The target is a nucleotidyltransferase domain-containing protein from a Poribacteria bacterium.

Target sequence: MGETMVTPEKAIKTLLRRHEHQQKMARQRAEKAWESLPKLARILSDNYGAERVILFGSLAREEFRINSDIDLAVSGMPTENYFKALGHLLMESLYSCDLVAIEDAPDLLRQRIEEDGVILYDGERDRIN

Starting minibinder: MSYKKLKKFFKKIKEYYKKGKVETVIKGQDILEKLASQDYPEEEPKEVKELLKEMKKEFKKFILKQLKKLK

The two are predicted to dock like this:
Amino acid sequence: MGETMVTPEKAIKTLLRRHEHQQKMARQRAEKAWESLPKLARILSDNYGAERVILFGSLAREEFRINSDIDLAVSGMPTENYFKALGHLLMESLYSCDLVAIEDAPDLLRQRIEEDGVILYDGERDRIN
Amino acid sequence: MSYKKLKKFFKKIKEYYKKGKVETVIKGQDILEKLASQDYPEEEPKEVKELLKEMKKEFKKFILKQLKKLK
């Protein structure tokens, strides 16, 4: 009994199981991505002079998927350090990273970062705490 | 360093072409070409070589545009 066509009910169950597996894998990936963030933030602050590091995008919105990037924004980082910092992040992270210098971001992206962002490092707040 | 990450770095440099930060782009291109010279076992050497050609072509176009602005 080798069937190439399944019943509609059986096809629905298969699709639901696949969806559940994909969601579980995405959650596991997101958990590991969150665990890496302190290291990435210290690279940006300690090595490249970022005064603030903010997580934004799908990870910050709890929508991280298998193909998602870690989206990081910085403020106060010297412009000449931007590509060195990006290169360092890409070498250290298991995940693809995007780096946005807030001072260079379009207004709509800047607003998105302000709305969704999670502060990972703030030179003022970290020194107080 | 993965091939996917190399392509992301290149894409980011291209985004900076319009930001008016010529020295930043030049520094980024230097790093990009060093990264592109590494081994990428997950890709065919031909693919990496073609990507490097594209990187240099796009950078040349950017520099020529900046030179035209001096006129």

All structures and binding outcomes here come from prediction, and none has been measured.

## Trial 1

The changes to the binder are Y3F, Y16F, T24E and K27I. In the first helix, Y3 has no steady target contact, while Y16 packs against the target's Y82 and F83 and hydrogen-bonds to its D104. In the second, T24 rests on target T79 and F83, and K27 grazes target E80.

Predicted affinity rises, and this design becomes the parent. F16 keeps the aromatic packing but gives up the bond to D104, which binder K19 also leaves. E24 adds a hydrogen bond to T79, and I27 settles against target E80 and K84. F3 makes no steady contact. The second helix's closer fit plausibly outweighs the losses, though no single change can take the credit.

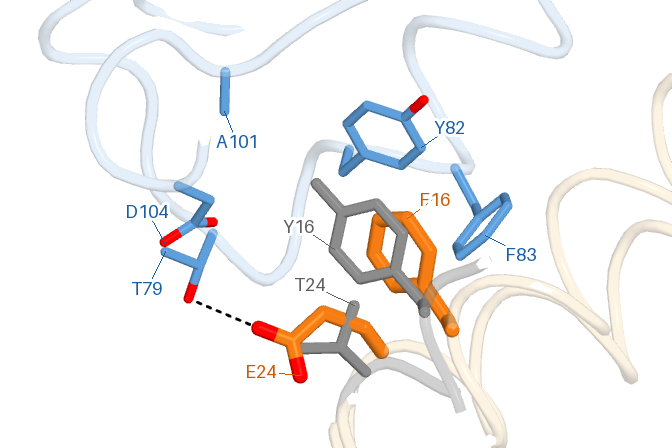
Y16F and T24E near target T79, Y82, F83 and D104, with old side chains in gray, new ones in orange and target residues in blue. In every panel, a dashed line is a polar contact in that particular model; the discussion ignores those that don't recur across predictions.

## Trial 2

Next come I13T, F16T and I31Y. All three original residues touch the target's F83, with F16 also on Y82 and I31 on K84.

Predicted affinity falls sharply, and no reliable binding mode emerges. Small, polar threonines probably cover the F83 ring poorly, and tyrosine may be too bulky at 31.

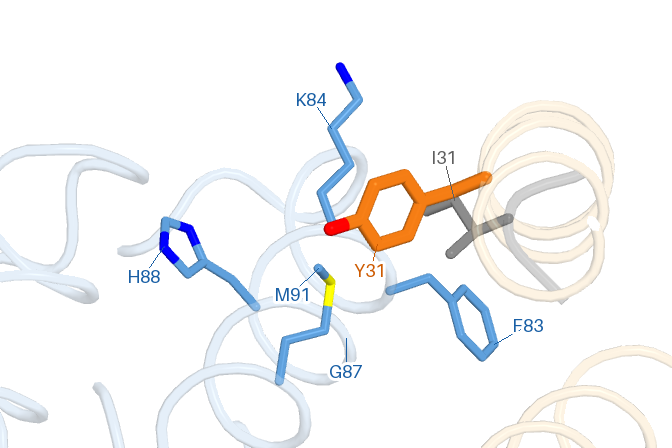
I31Y beside target F83, K84 and G87.

## Trial 3

This trial combines K12N, F16M and I31Y. In the first helix, K12 lies along target Y82, F83 and L86 and forms a salt bridge with D98. F16 and I31 flank the same F83.

The result is a steep fall in predicted affinity, with the binder's placement uncertain. Asparagine has neither lysine's reach nor its charge, and methionine lacks a flat aromatic face. Either could matter, as could the tyrosine shared with trial 2.

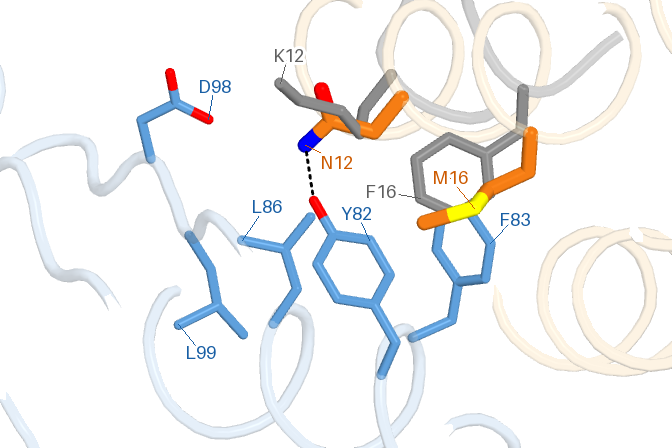
K12N and F16M near target Y82, F83, L86 and D98.

## Trial 4

K12R, F16K, E24D and I31W alter four residues that pack around the target's F83. K12 also pairs with target D98, and E24 bonds to T79.

Predicted affinity falls a long way, and the complex is no longer confidently modelled. Arginine preserves the charge at 12, but lysine at 16 brings a charge to an aromatic patch, aspartate shortens the reach toward T79, and tryptophan adds considerable bulk. Any of these could be responsible.

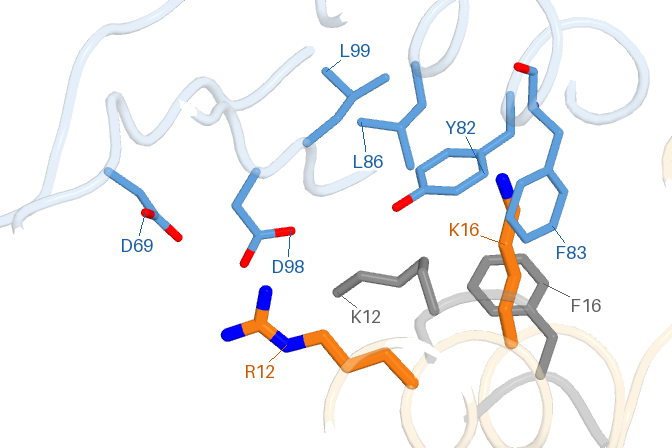
K12R and F16K near target Y82, F83 and D98, with the variant laid onto the earlier design's pose.

## Trial 5

D39P sits in the loop after the binder's second helix, and I63M in its third helix. Neither original residue has a steady target contact.

Predicted affinity rises, and both changes are carried forward. The new residues make no steady contact either, so the interface does not explain the gain. Proline might stiffen the loop, but that is conjecture.

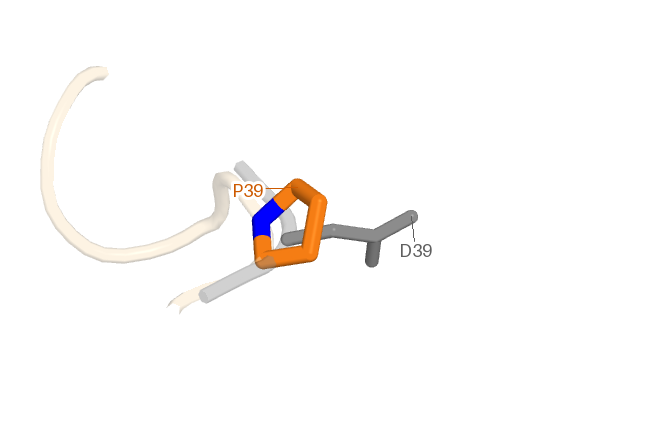
D39P, with no target residue close enough to draw.

## Trial 6

The changes are K21L and E24M. From the loop between the first two helices, K21 forms a salt bridge with target D104. E24 bonds to target T79 and packs on T79 and F83.

There is a large fall in predicted affinity, and no trustworthy pose. Leucine cannot pair with a carboxylate, and methionine is a poor hydrogen-bond partner, so this edge of the site probably needs some polar chemistry.

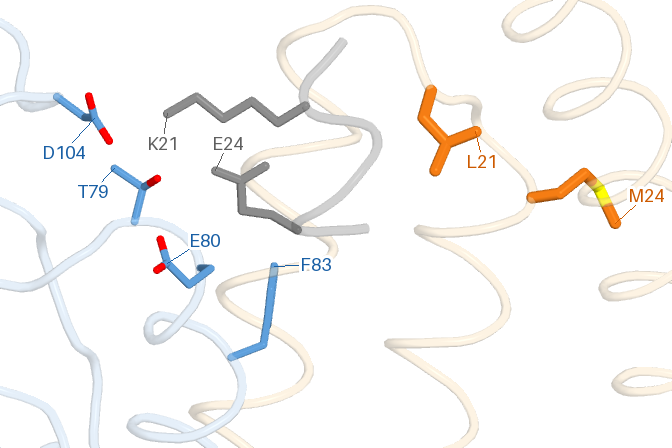
K21L and E24M near target T79, F83 and D104, with the variant superposed on the earlier design's pose.

## Trial 7

Here F9N is paired with E23H. F9, in the first helix, lies against the target's F83, L86, G87 and L90. E23, in the second, only brushes target E80.

Predicted affinity falls steeply, leaving the binder without a dependable position. F9N is the likelier cause, since it puts a small polar amide where a ring covered a hydrophobic stretch of target helix.

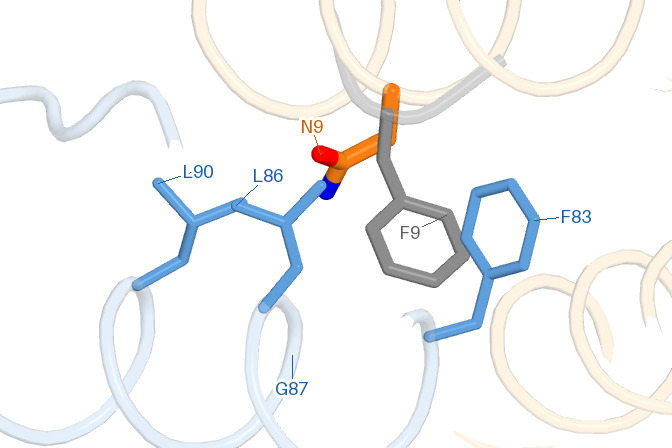
F9N by target F83, L86, G87 and L90, with the variant placed on the earlier design's pose.

## Trial 8

F9Y and K12E change neighbors on one face of the first helix. Both original residues touch target F83 and L86, and K12 also pairs with D98.

Again predicted affinity falls heavily, with no convincing pose. Glutamate would probably repel D98, and the tyrosine hydroxyl may lack a partner in its hydrophobic surroundings.

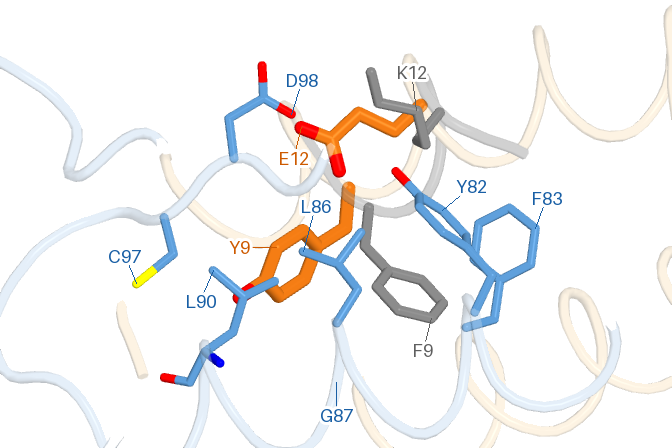
F9Y and K12E near target F83, L86, L90 and D98, with the variant overlaid on the earlier design's pose.

## Trial 9

The same positions now receive F9W and K12S, replacing the ring on the target's hydrophobic patch and the lysine that reaches its D98.

Predicted affinity falls far below the parent's, and the docking is unresolved. Serine offers no charge and little packing surface, so the loss may come without any repulsion. Tryptophan could also be too large for the space at 9.

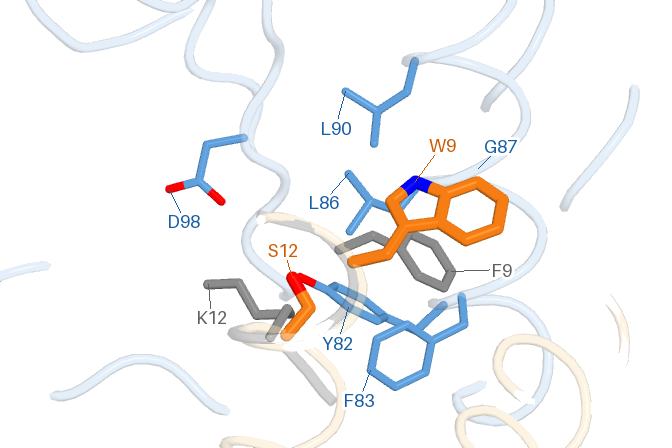
F9W and K12S near target F83, L86, L90 and D98, with the variant set on the earlier design's pose.

## Trial 10

The binder takes K21R, K34E and L67K. K21 pairs with target D104, while K34 in the second helix and L67 in the third have no steady target contact.

The fall in predicted affinity is large, and no pose is reliable. The parent's contacts offer little explanation, since arginine should still suit D104. Replacing a helical leucine with lysine might disturb the binder's own core, and K34E reverses a surface charge.

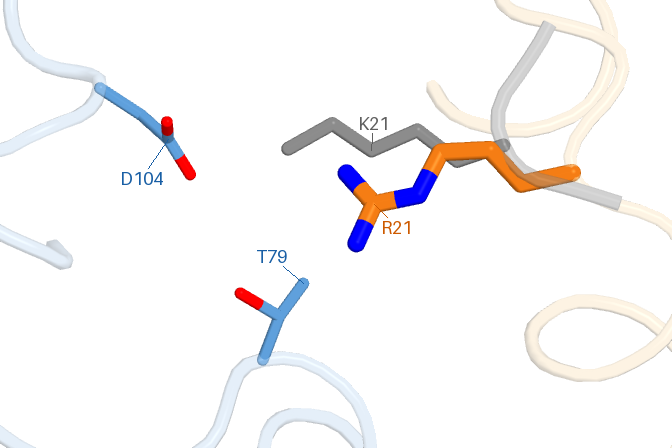
K21R with target T79 and D104.

## Trial 11

K21R is tried with I31V and E47K. K21 makes the salt bridge to target D104, I31 packs on target F83 and K84, and E47 in the third helix has no steady contact.

Predicted affinity rises, making this the new parent. R21 keeps the salt bridge, which suggests that the other changes caused the loss in trial 10. V31 touches K84 but no longer F83, binder L35 gains contact with target G87, and K47 has no steady partner. The smaller valine may let the second helix settle closer, although its contribution is not isolated.

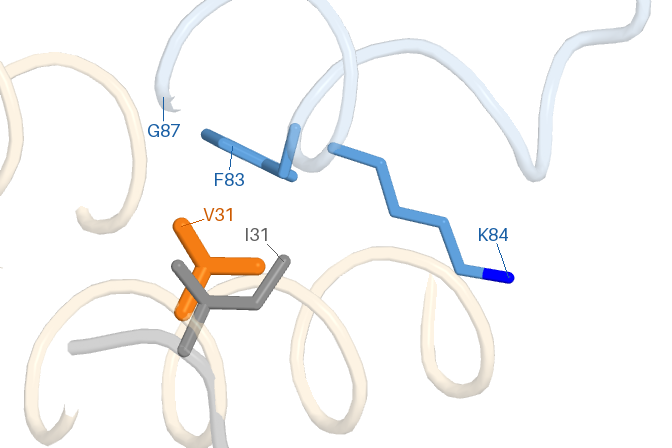
I31V beside target F83, K84 and G87.

## Trial 12

F16Y and E24T restore two starting residues. In the parent, F16 packs on target Y82 and F83, while E24 touches T79 and F83 and hydrogen-bonds to T79.

Predicted affinity falls. Y16 packs on the same rings without regaining its original bond to target D104, and T24 touches only F83. Losing T79 while adding an apparently unused hydroxyl is a plausible cost, and it suggests that this pair contributed to the gain in trial 1.

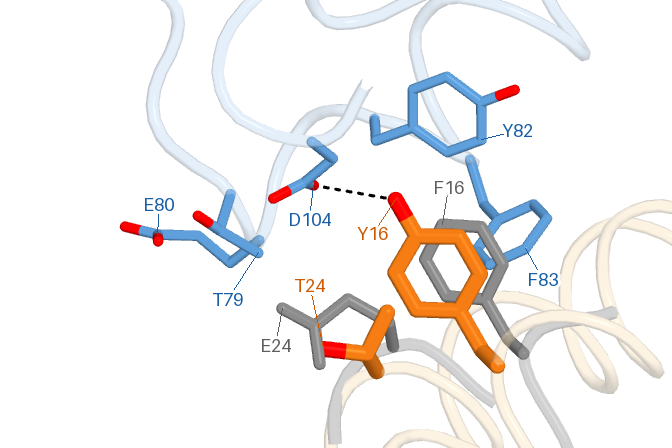
F16Y and E24T near target T79, Y82, F83 and D104.

## Trial 13

The changes are F16Y, E24Y, I27A and L35W. F16 sits on target Y82 and F83. Along the second helix, E24 bonds to target T79, I27 packs on E80 and K84, and L35 on G87 and M91.

Predicted affinity falls markedly, even though some contacts are gained. Y16 keeps its packing, Y24 reaches target Y82 and trades the T79 bond for one to D104, and W35 extends to L90. However, A27 only skims E80 and F83, and binder K12 loses Y82. The larger rings probably cannot compensate for the packing lost elsewhere.

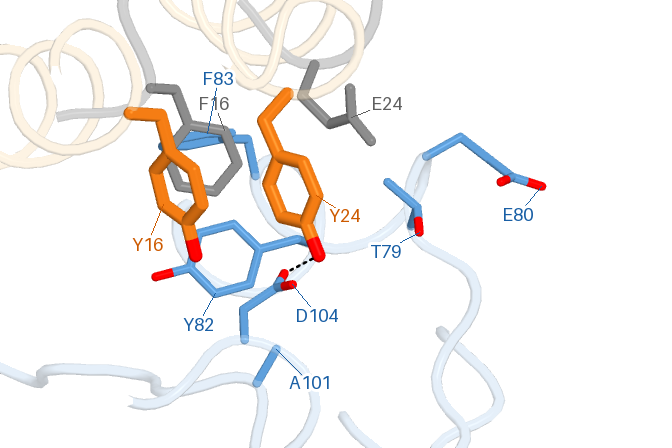
E24Y and F16Y among target T79, Y82, F83 and D104.

## Trial 14

K8R and K12L replace two lysines in the first helix. K8 pairs with target D69, and K12 pairs with D98 while lying along Y82, F83 and L86.

A large fall in predicted affinity follows. R8 bridges to both D69 and D98, but L12 touches only F83, and binder F9 loses target L90. Supplying D98 with another partner does not rescue the design, which suggests that the long hydrocarbon stem of K12 matters alongside its charge.

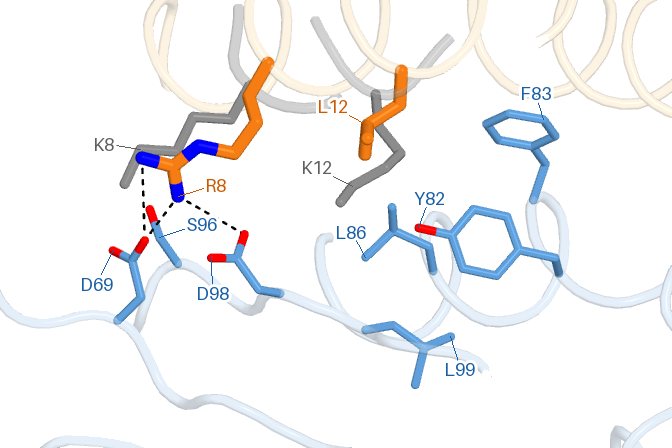
K12L and K8R near target D69, Y82, F83, L86 and D98.

## Trial 15

This trial makes K4G, F16W and R21Y. Near the start of the first helix, K4 hydrogen-bonds to the backbone of target N67. F16 packs on target Y82 and F83, and R21 pairs with D104.

Predicted affinity falls substantially. Neither G4 nor Y21 holds a steady contact. W16 spreads onto target T79, and binder E24 loses its bond there, perhaps crowded out. The extra aromatic surface seems a poor exchange for these polar anchors.

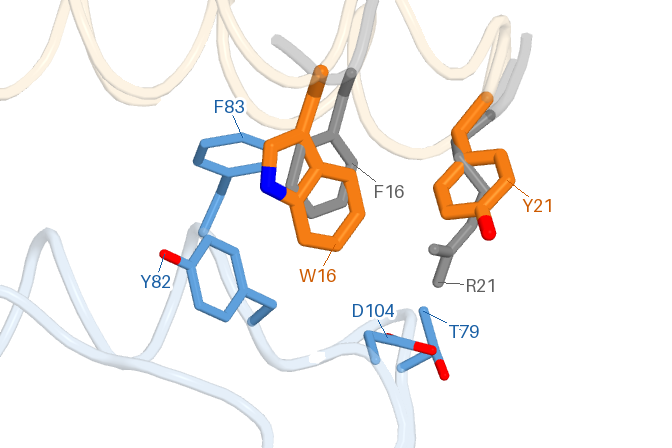
F16W and R21Y near target T79, Y82, F83 and D104.

## Trial 16

F9L and K19R both lie in the first helix. In this parent, F9 packs on target F83, L86 and L90, whereas K19 is only at the fringe of D104.

Predicted affinity shows a large fall. L9 retains only L86, R19 has no steady contact, and binder K12 loses target Y82. Since K19 touched so little, F9L is the stronger suspect: leucine is hydrophobic but seems too small to span the patch.

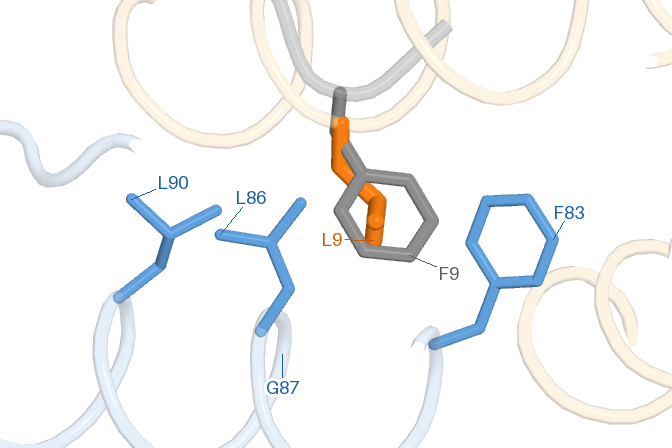
F9L against target F83, L86, G87 and L90.

## Trial 17

The changes are F16T, R21E, E23Q and Q38A. F16 covers target Y82 and F83, R21 pairs with D104, and E23 grazes E80. Q38, in the loop after the second helix, rests on target M91.

Predicted affinity falls sharply, and the binder has no well-defined pose. Removing the ring at 16 and facing D104 with a like charge are both probable costs, and alanine may fall short of M91.

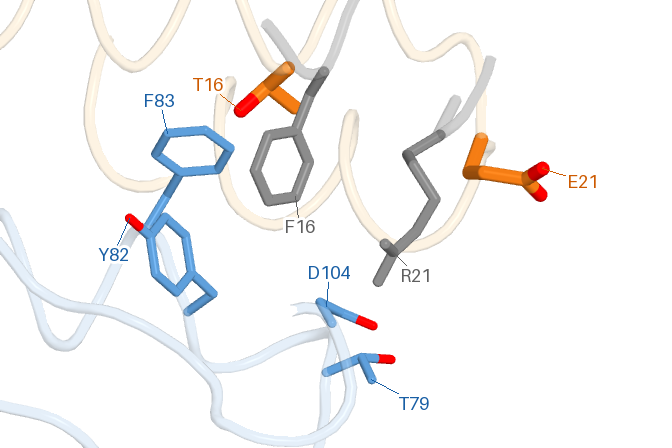
F16T and R21E near target Y82, F83 and D104, with the variant laid onto the earlier design's pose.

## Trial 18

I13V and F16I sit a turn apart in the first helix. I13 touches target F83, and F16 touches both Y82 and F83.

Predicted affinity falls by a wide margin. Both new residues still meet F83, but I16 misses Y82. Elsewhere on the binder, K12 loses F83, R21 loses its salt bridge to target D104, and E24 loses its bond to T79. Shrinking these central side chains appears to unsettle the surrounding contacts.

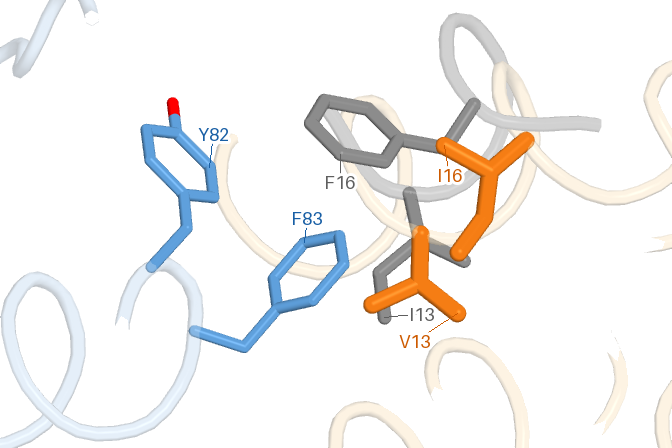
F16I and I13V beside target Y82 and F83.

## What the target wants

The best design is the parent from trial 11, carrying Y3F, Y16F, K21R, T24E, K27I, I31V, D39P, E47K and I63M. Its predicted affinity is far above that of the start, and its interface is confidently modelled.

Final sequence: MSFKKLKKFFKKIKEFYKKGRVEEVIIGQDVLEKLASQPYPEEEPKKVKELLKEMKKEFKKFMLKQLKKLK

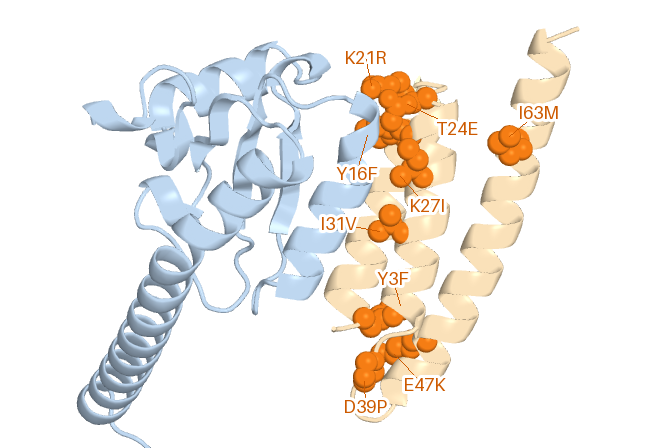
The final complex, with the target in pale blue, the binder in pale orange and side chains that differ from the start as orange spheres.

The predictions favor a close hydrophobic fit around the target's Y82, F83, L86 and L90, made by phenylalanines at binder positions 9 and 16, isoleucine at 13 and the stem of K12. Along the second helix, they favor aliphatic I27, V31 and L35 against target E80, K84, G87 and M91.

Around that core, they favor positive side chains facing the target's aspartates: K8 for D69, K12 for D98, and arginine or lysine at 21 for D104. Glutamate at 24 supplies a hydrogen bond to target T79, while binder K4 and K5 bond to the target's backbone.

The changes to avoid, on these predictions, are smaller or polar residues at 9, 13 and 16, larger rings at 9, 16 or 31, and loss of the positive charge at 12 or 21. Every trial combined several changes, so these preferences are inferences, best supported at 9, 12 and 16, where every replacement for F9, K12 or F16 came with a fall in predicted affinity.